User: The target is the bacterial endoribonuclease YbeY: MLKINFNKRVKCSWTSGRIKKVFNIISSRIKISGELEINIVGEKEIKDLNFRYRKKNKVTDVLSFAWQEDSVVKTKNLGQIYICYPQIERQAKEFKVLVEEEFVRMLTHGFLHIIGYNHEKNKDAKKMFKIQEEVVGEVFKN
The starting binder is a nanobody: QVQLVETGGGLVQPGGSLRLSCTASGFSLSFYRITWYRQAPGKQRELVAVINRSGDKTNYTDSVRGRFTISRDNTKNMVYLQMNSLKPEDTAVYYCNVHPSGSWGQGTQVTVSS

Computed backbone of the complex, before any changes:
């Protein structure tokens, strides 16, 4: 069972219910359980996080922090995802896709990193991006 | 991170053409959306063109629309930027980049000399 803690610190149309629907689709492809924190944030907050934890003083679209390093509590904490909504809006405009589509793409991308996917080698990239784009396609199919 | 190599830059007269190429050694670009950016001295890096994974959806910044064409050949692991009707304002270092990931190569210099 997946428990989602949803925090929204910028104005956007996303709700906890909409997020849970996306994860229902992801669950049809990947067995998942545990707790996941999802934060929709602005440019200032994600730039600060990116600098603090990645040593990069710039805005990014998504940051993922897998599993709790200090295990005082909870063994099923999957981690945290931070999505910069203004950056998602810019990317959507650049690639001529709906903002909602780009959001789902980057949310799914961030989650796949949380659970151990990567795209460092072609085999890994093929597997990861296949799932990512299937989720996006299913969420937005007619 | 994906490592990219840009080639095809050079010195060209106004009105001339160049074709830039972007590839990655050991990585397939077919999984990625691709962006061309450029950076002139003293200016911020700016978007030039984007192409989706299959190559059927493209977009351009207004200053190059109608003059530049982004394309890809996934079987050759190549992405191209065909630049026609070049102007002195197009002088910059041109970079390709993948989405997601965001890794940058060294770029290729394009100089349009009046």
């Amino acid at each position: 069972m997946l428990k989602i803690n949803f925090n929204k610190r910028v104005k956007c149309s996303w709700t906890s219910g909409r997020i849970k629907k996306v994860f229902n689709i992801i669950s049809s492809r990947i067995k998942i359980s545990g707790e996941l924190e999802i934060n929709i944030v602005g440019e200032k907050e994600i730039k600060d996080l990116n600098f603090r934890y990645r040593k990069k003083n710039k805005v990014t679209d998504v940051l993922s922090f897998a599993w709790q390093e200090d295990s005082v509590v909870k063994t099923k904490n999957l981690g945290q995802i931070y999505i910069c909504y203004p950056q998602i809006e810019r990317q959507a405009k650049e690639f001529k896709v709906l903002v909602e589509e780009e959001f789902v793409r980057m949310l799914t991308h961030g989650f796949l990193h949380i659970i151990g996917y990567n795209h460092e080698k072609n085999k890994d990239a093929k597997k990861m991006f296949k799932i990512q784009e299937e989720v996006v396609g299913e969420v937005f199919k007619n | 991170q994906v490592q990219l190599v840009e080639t095809g830059g050079g010195l060209v007269q106004p009105g001339g053409s160049l074709r830039l190429s972007c590839t990655a050694s050991g990585f397939s670009l077919s999984f990625y959306r691709i962006t061309w950016y450029r950076q002139a001295p003293g200016k911020q890096r700016e978007l030039v063109a984007v192409i989706n994974r299959s190559g059927d959806k493209t977009n351009y910044t207004d200053s190059v629309r109608g003059r530049f064409t982004i394309s890809r050949d996934n079987t050759k692991n190549m992405v191209y930027l065909q630049m026609n009707s070049l102007k002195p304002e197009d002088t910059a270092v041109y970079y390709c980049n993948v989405h997601p990931s965001g890794s940058w190569g060294q770029g290729t210099q394009v100089t349009v000399s009046s």
Where do they meet?

Model: The nanobody covers helical target residues, including E94, F95, E102, H109 and F129, and nearby loops around K96 and H119. Every structure and binding effect here is computed, with none measured in a laboratory. Numbering runs straight along each chain, without an antibody scheme. Changes always name binder residues, and the parent is the best design so far.

User: Binder V50 in CDR2 rests on target F95, while R53 grazes target F129 and E133. Could V50->I/R53->V tighten the predicted hold?

Model: No, the predicted hold is far looser. The variant has no reliable pose, so contacts cannot show which change is responsible.

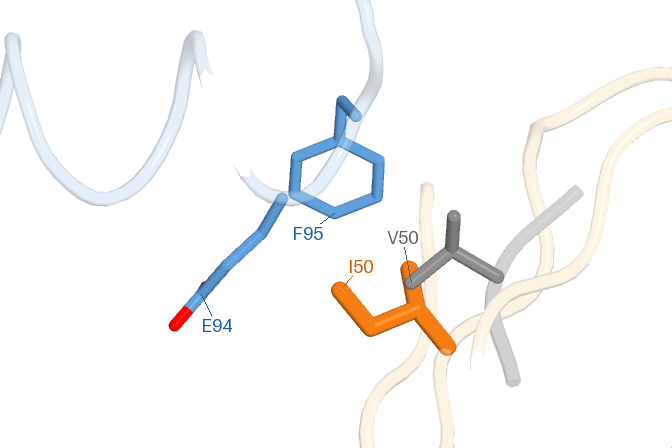
V50->I near target E94 and F95, with the old side chain gray, the new one orange and target residues blue. The close-ups each come from a single predicted structure, whose polar contacts are dashed; the discussion ignores those that don't recur across predictions.

User: In CDR1, F31 lies against target A125, K126 and F129, and I34 brushes target F95. Predicted gain, loss or no change from F31->Y/I34->L?

Model: A predicted loss. Y31 keeps the same partners, L34 has no consistent contact, and binder R53 ends up near the like-charged target R105. The added hydroxyl may suit this largely nonpolar patch poorly.

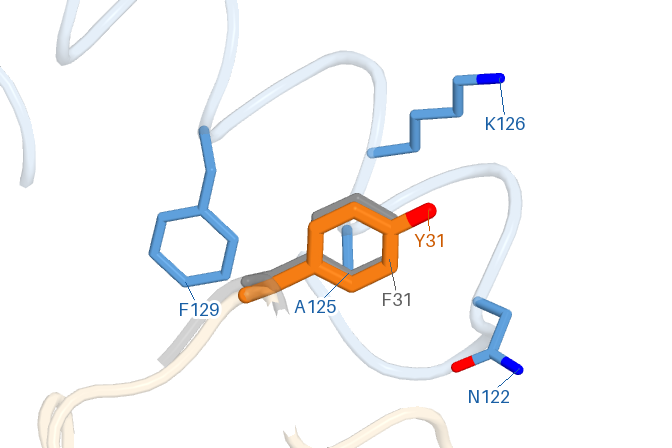
F31->Y beside target N122, A125, K126 and F129.

User: R53 skims target F129 and E133, and H99 in CDR3 presses on target Q91 and F95. Is modelled binding better after R53->S/H99->Y, or not?

Model: It's predicted to be much worse. S53 falls out of contact, while Y99 meets the same residues as histidine. The larger ring may fit poorly, though losing the arginine could also matter.

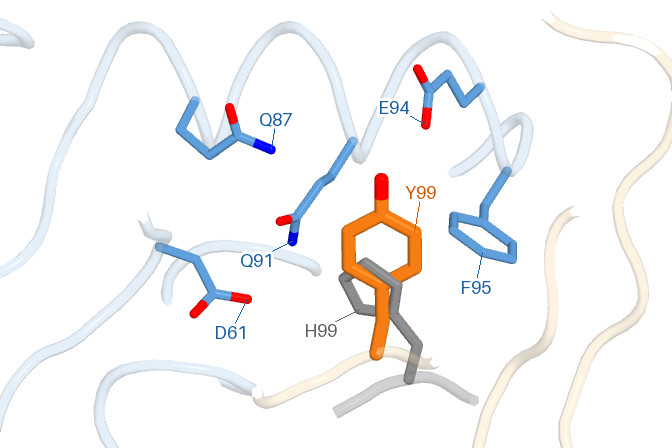
H99->Y among target D61, Q87, Q91, E94 and F95.

User: R33 leans on target F95 and forms a salt bridge with target E102, close to target R105. K57 just reaches target K96 and V97. Could R33->K/K57->E strengthen the predicted grip?

Model: No, it comes out far weaker, with no dependable pose. Lysine keeps the charge but lacks arginine's flat, branched tip, which may be needed to serve both F95 and E102. The charge reversal at 57 is another possible cause.

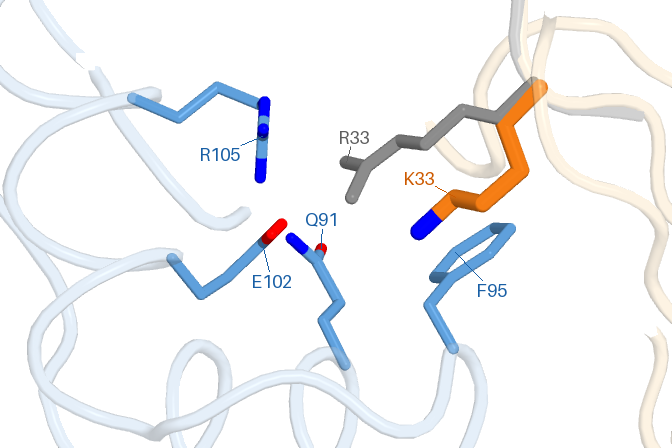
R33->K laid onto the parent's pose, with target Q91, F95, E102 and R105.

User: What about F31->Y/K57->M, with F31 on target A125, K126 and F129, and K57 at the edge of target K96 and V97? Predicted gain, loss or no change?

Model: A loss is predicted. Y31 retains its neighbors and M57 settles against target K96, but binder F27 leaves target E120. Both variants carrying Y31 fare worse, which casts suspicion on it without isolating it.

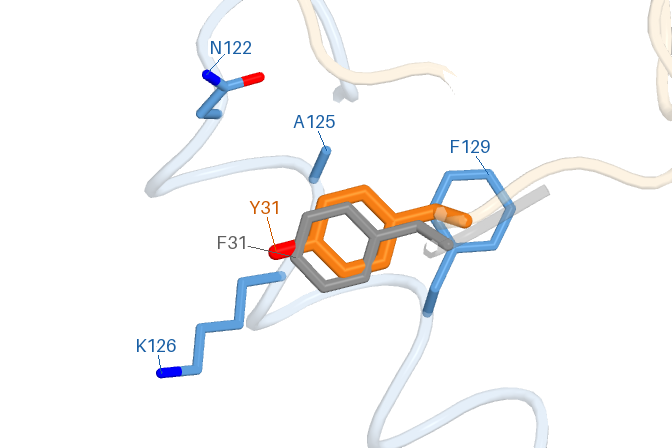
F31->Y with target N122, A125, K126 and F129.

User: V50 and H99 both touch target F95, and H99 also meets target Q91. Does V50->Y/H99->T improve computed binding, or not?

Model: Computed binding is much worse. Both new residues touch F95, and binder Y37 gains a hydrogen bond to target E94, but T99 no longer reaches Q91. Threonine may be too short to replace histidine, or tyrosine too bulky at 50.

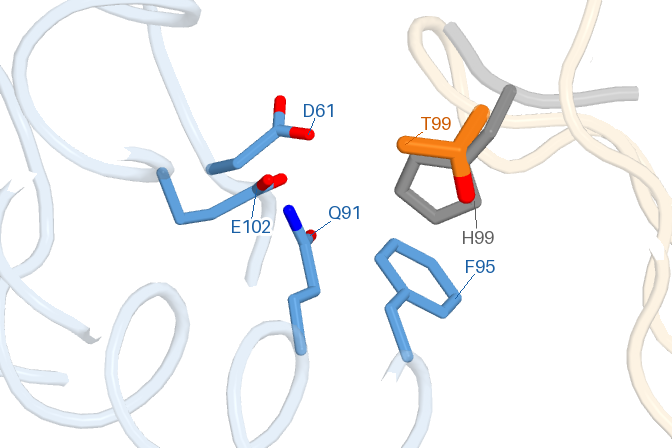
H99->T near target D61, Q91, F95 and E102.

User: Could V50->Y/R53->Y give a tighter predicted hold, given V50 on target F95 and R53 lightly touching target F129 and E133?

Model: No, a looser one is predicted. Y50 stays on F95, and Y53 packs against E133 and hydrogen-bonds to it. The contacts don't explain the decline, although crowding at 50 would fit every enlargement so far.

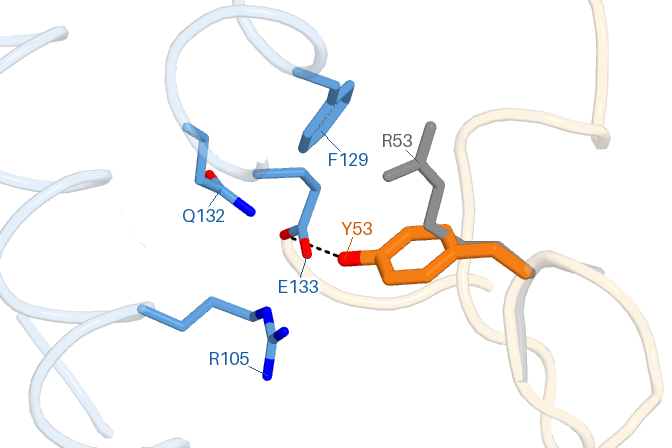
R53->Y beside target R105, F129, Q132 and E133.

User: F27 rests against target E120, and T58 grazes target K96. Is the prediction for F27->N/T58->Q a gain, a loss or no change?

Model: A gain, and this becomes the parent. N27 hydrogen-bonds to the backbone of E120, while Q58 still only brushes K96. A small polar residue may suit that acidic loop position better than a ring, though either change could contribute.

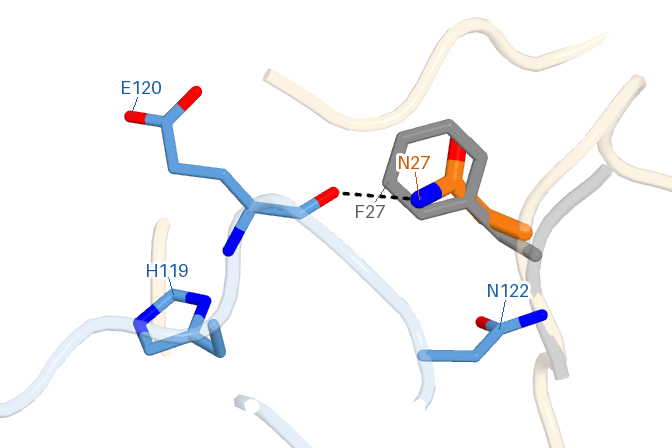
F27->N near target H119, E120 and N122.

User: F31 covers target A125, K126 and F129, and V50 sits on target F95. Is predicted binding better after F31->L/V50->A, or not?

Model: Better, yes, and both changes carry forward. L31 and A50 keep those partners. Binder Y37 gains a hydrogen bond to target E94, while N27 loses its bond to target E120. Smaller nonpolar side chains may let the surfaces settle together more comfortably.

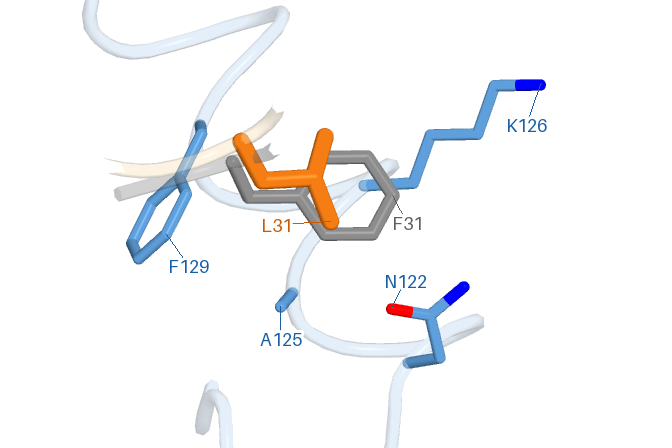
F31->L against target N122, A125, K126 and F129.

User: T35 contacts target F95, and S101 skims target H119. Could T35->Q/S101->L firm up the modelled hold?

Model: No, the modelled hold loosens. Q35 keeps F95 and adds a hydrogen bond to target E94, while L101 grazes target T60 instead of H119. The extra bulk may cost more than the new bond returns.

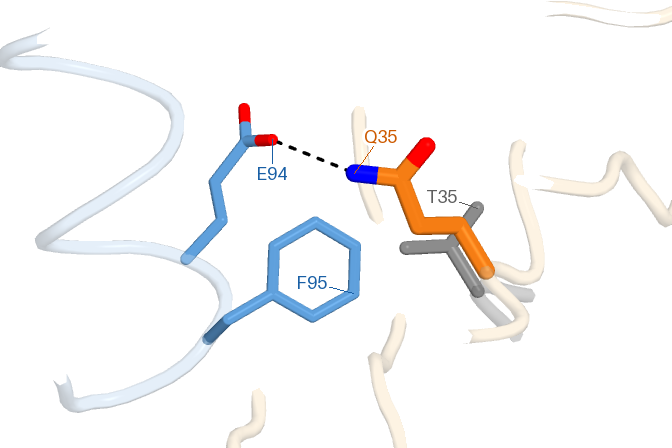
T35->Q beside target E94 and F95.

User: L31 lies on target A125, K126 and F129, and P100 on target H109 and F129. Predicted gain, loss or no change from L31->P/P100->Y?

Model: A large predicted loss. Both keep their partners, and Y100 also reaches target M106 and hydrogen-bonds to target Q132. However, binder K57 loses a hydrogen bond to the backbone of target K96. Proline restricts backbone shape, so adding one and removing another may distort both loops.

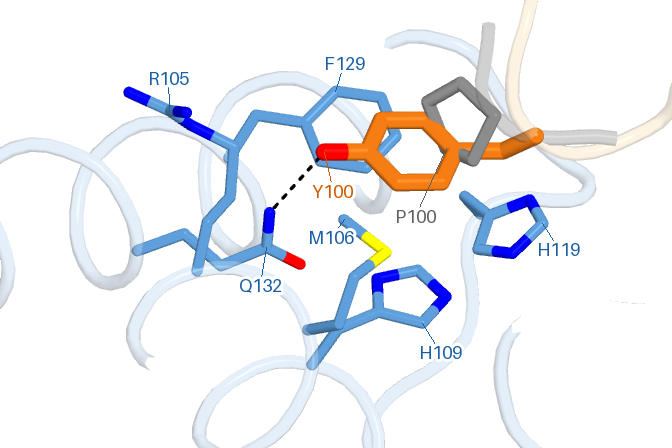
P100->Y among target R105, M106, H109, H119, F129 and Q132.

User: With L31 on that same patch and A50 on target F95, is computed binding better after L31->T/A50->V, or not?

Model: It's computed to be far worse, and no convincing pose emerges. The starting design accommodates V50, so the short, polar T31 is the likelier cause, though it is not tested alone.

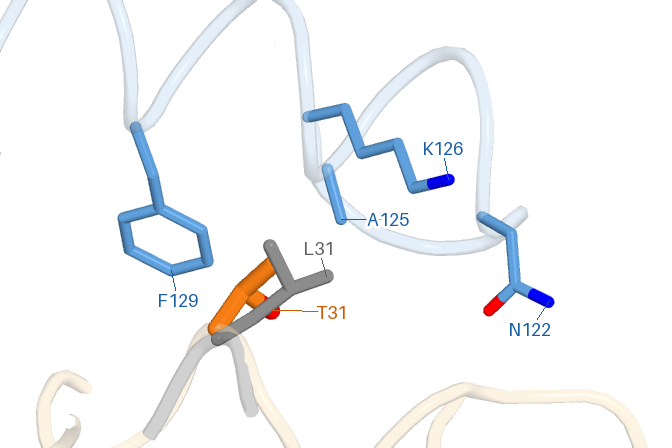
L31->T near target N122, A125, K126 and F129.

User: L31 touches target A125, K126 and F129, and Y32 in this parent also rests on F129. Could L31->V/Y32->G tighten the predicted grip?

Model: No, the predicted grip is far looser. V31 keeps A125 and K126 but misses F129, and G32 makes no lasting contact. Binder S28 loses its backbone hydrogen bond to target N122, which binder N27 now touches. Uncovering the F129 ring is a plausible cause.

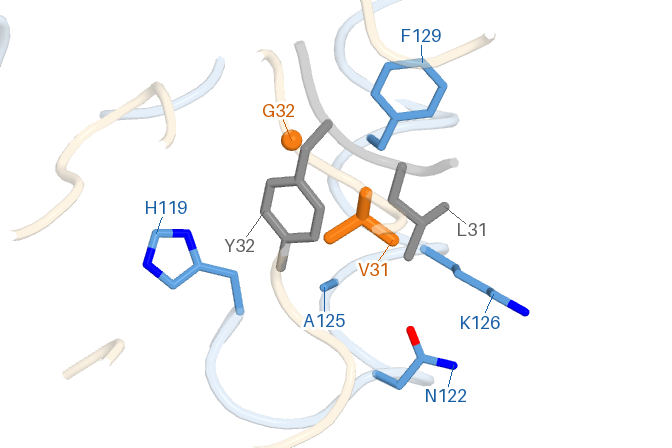
L31->V/Y32->G with target H119, N122, A125, K126 and F129.

User: Y32 sits on target F129, while R33 lies on target F95 and pairs with target E102 near R105. Predicted gain, loss or no change from Y32->L/R33->D?

Model: A large predicted loss, with no trustworthy pose. Aspartate might complement R105, but it would give up the salt bridge and bring a negative charge toward E102. Losing the ring at 32 may add to the cost.

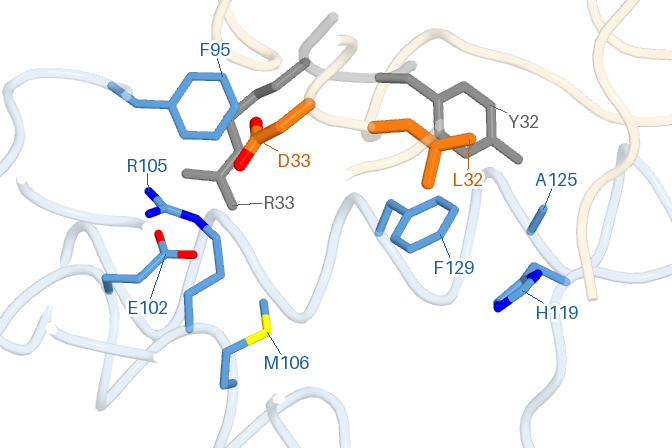
Y32->L/R33->D with target F95, E102, R105, M106, H119, A125 and F129.

User: I34 brushes target F95, and S101 brushes target H119. Is predicted binding better after I34->M/S101->G, or not?

Model: Better, yes, so both changes are kept. M34 and G101 make the same faint contacts, which leaves the gain unexplained. Methionine might adjust the nanobody's internal packing, or glycine might ease the turn after binder P100.

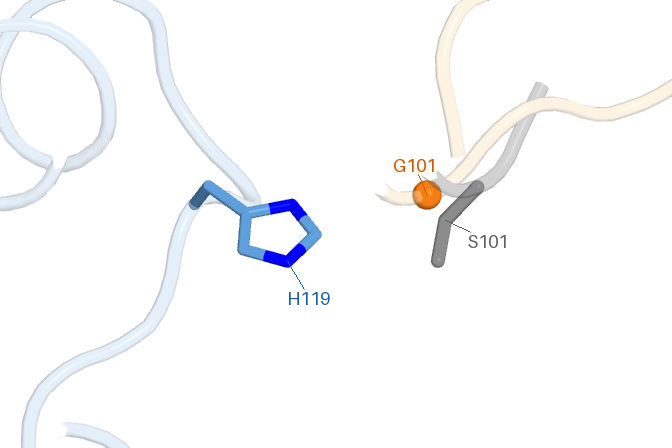
S101->G beside target H119.

User: Which design is best overall?

Model: The one carrying F27->N/F31->L/I34->M/V50->A/T58->Q/S101->G. It is predicted to bind far better than the start, with a confidently modelled interface.

Its sequence is: QVQLVETGGGLVQPGGSLRLSCTASGNSLSLYRMTWYRQAPGKQRELVAAINRSGDKQNYTDSVRGRFTISRDNTKNMVYLQMNSLKPEDTAVYYCNVHPGGSWGQGTQVTVSS

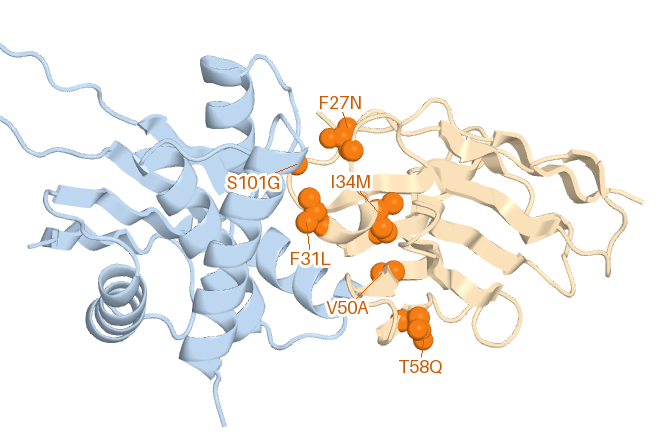
The final complex, with the target pale blue, the binder pale orange and side chains that differ from the start as orange spheres.

User: What does this target want from a binder?

Model: The predictions favor close packing around two target rings, F95 and F129. Binder R33, T35, A50 and H99 surround F95. They favor arginine at 33, which also pairs with target E102, small residues at 35 and 50, and histidine at 99, which in the final model hydrogen-bonds to target D61 and Q91. Against F129, they favor nonpolar leucine at binder 31, aromatic tyrosine at 32 and rigid proline at 100.

Polar contacts frame this core: binder S28 bonds to target N122, binder Y37 to target E94, binder K57 and Q58 to target K96, and binder N59 to the backbone of target K93 and E94. The best design also has polar asparagine at 27, methionine at 34 and glycine at 101.

Because changes come in pairs, individual preferences remain inferences. Still, the predictions argue against replacing binder Y32, R33, H99 or P100, adding bulk at 35, 50 or 101, or putting tyrosine, proline or short branched residues at 31. They also caution against accepting a bulkier side chain just because it adds a hydrogen bond.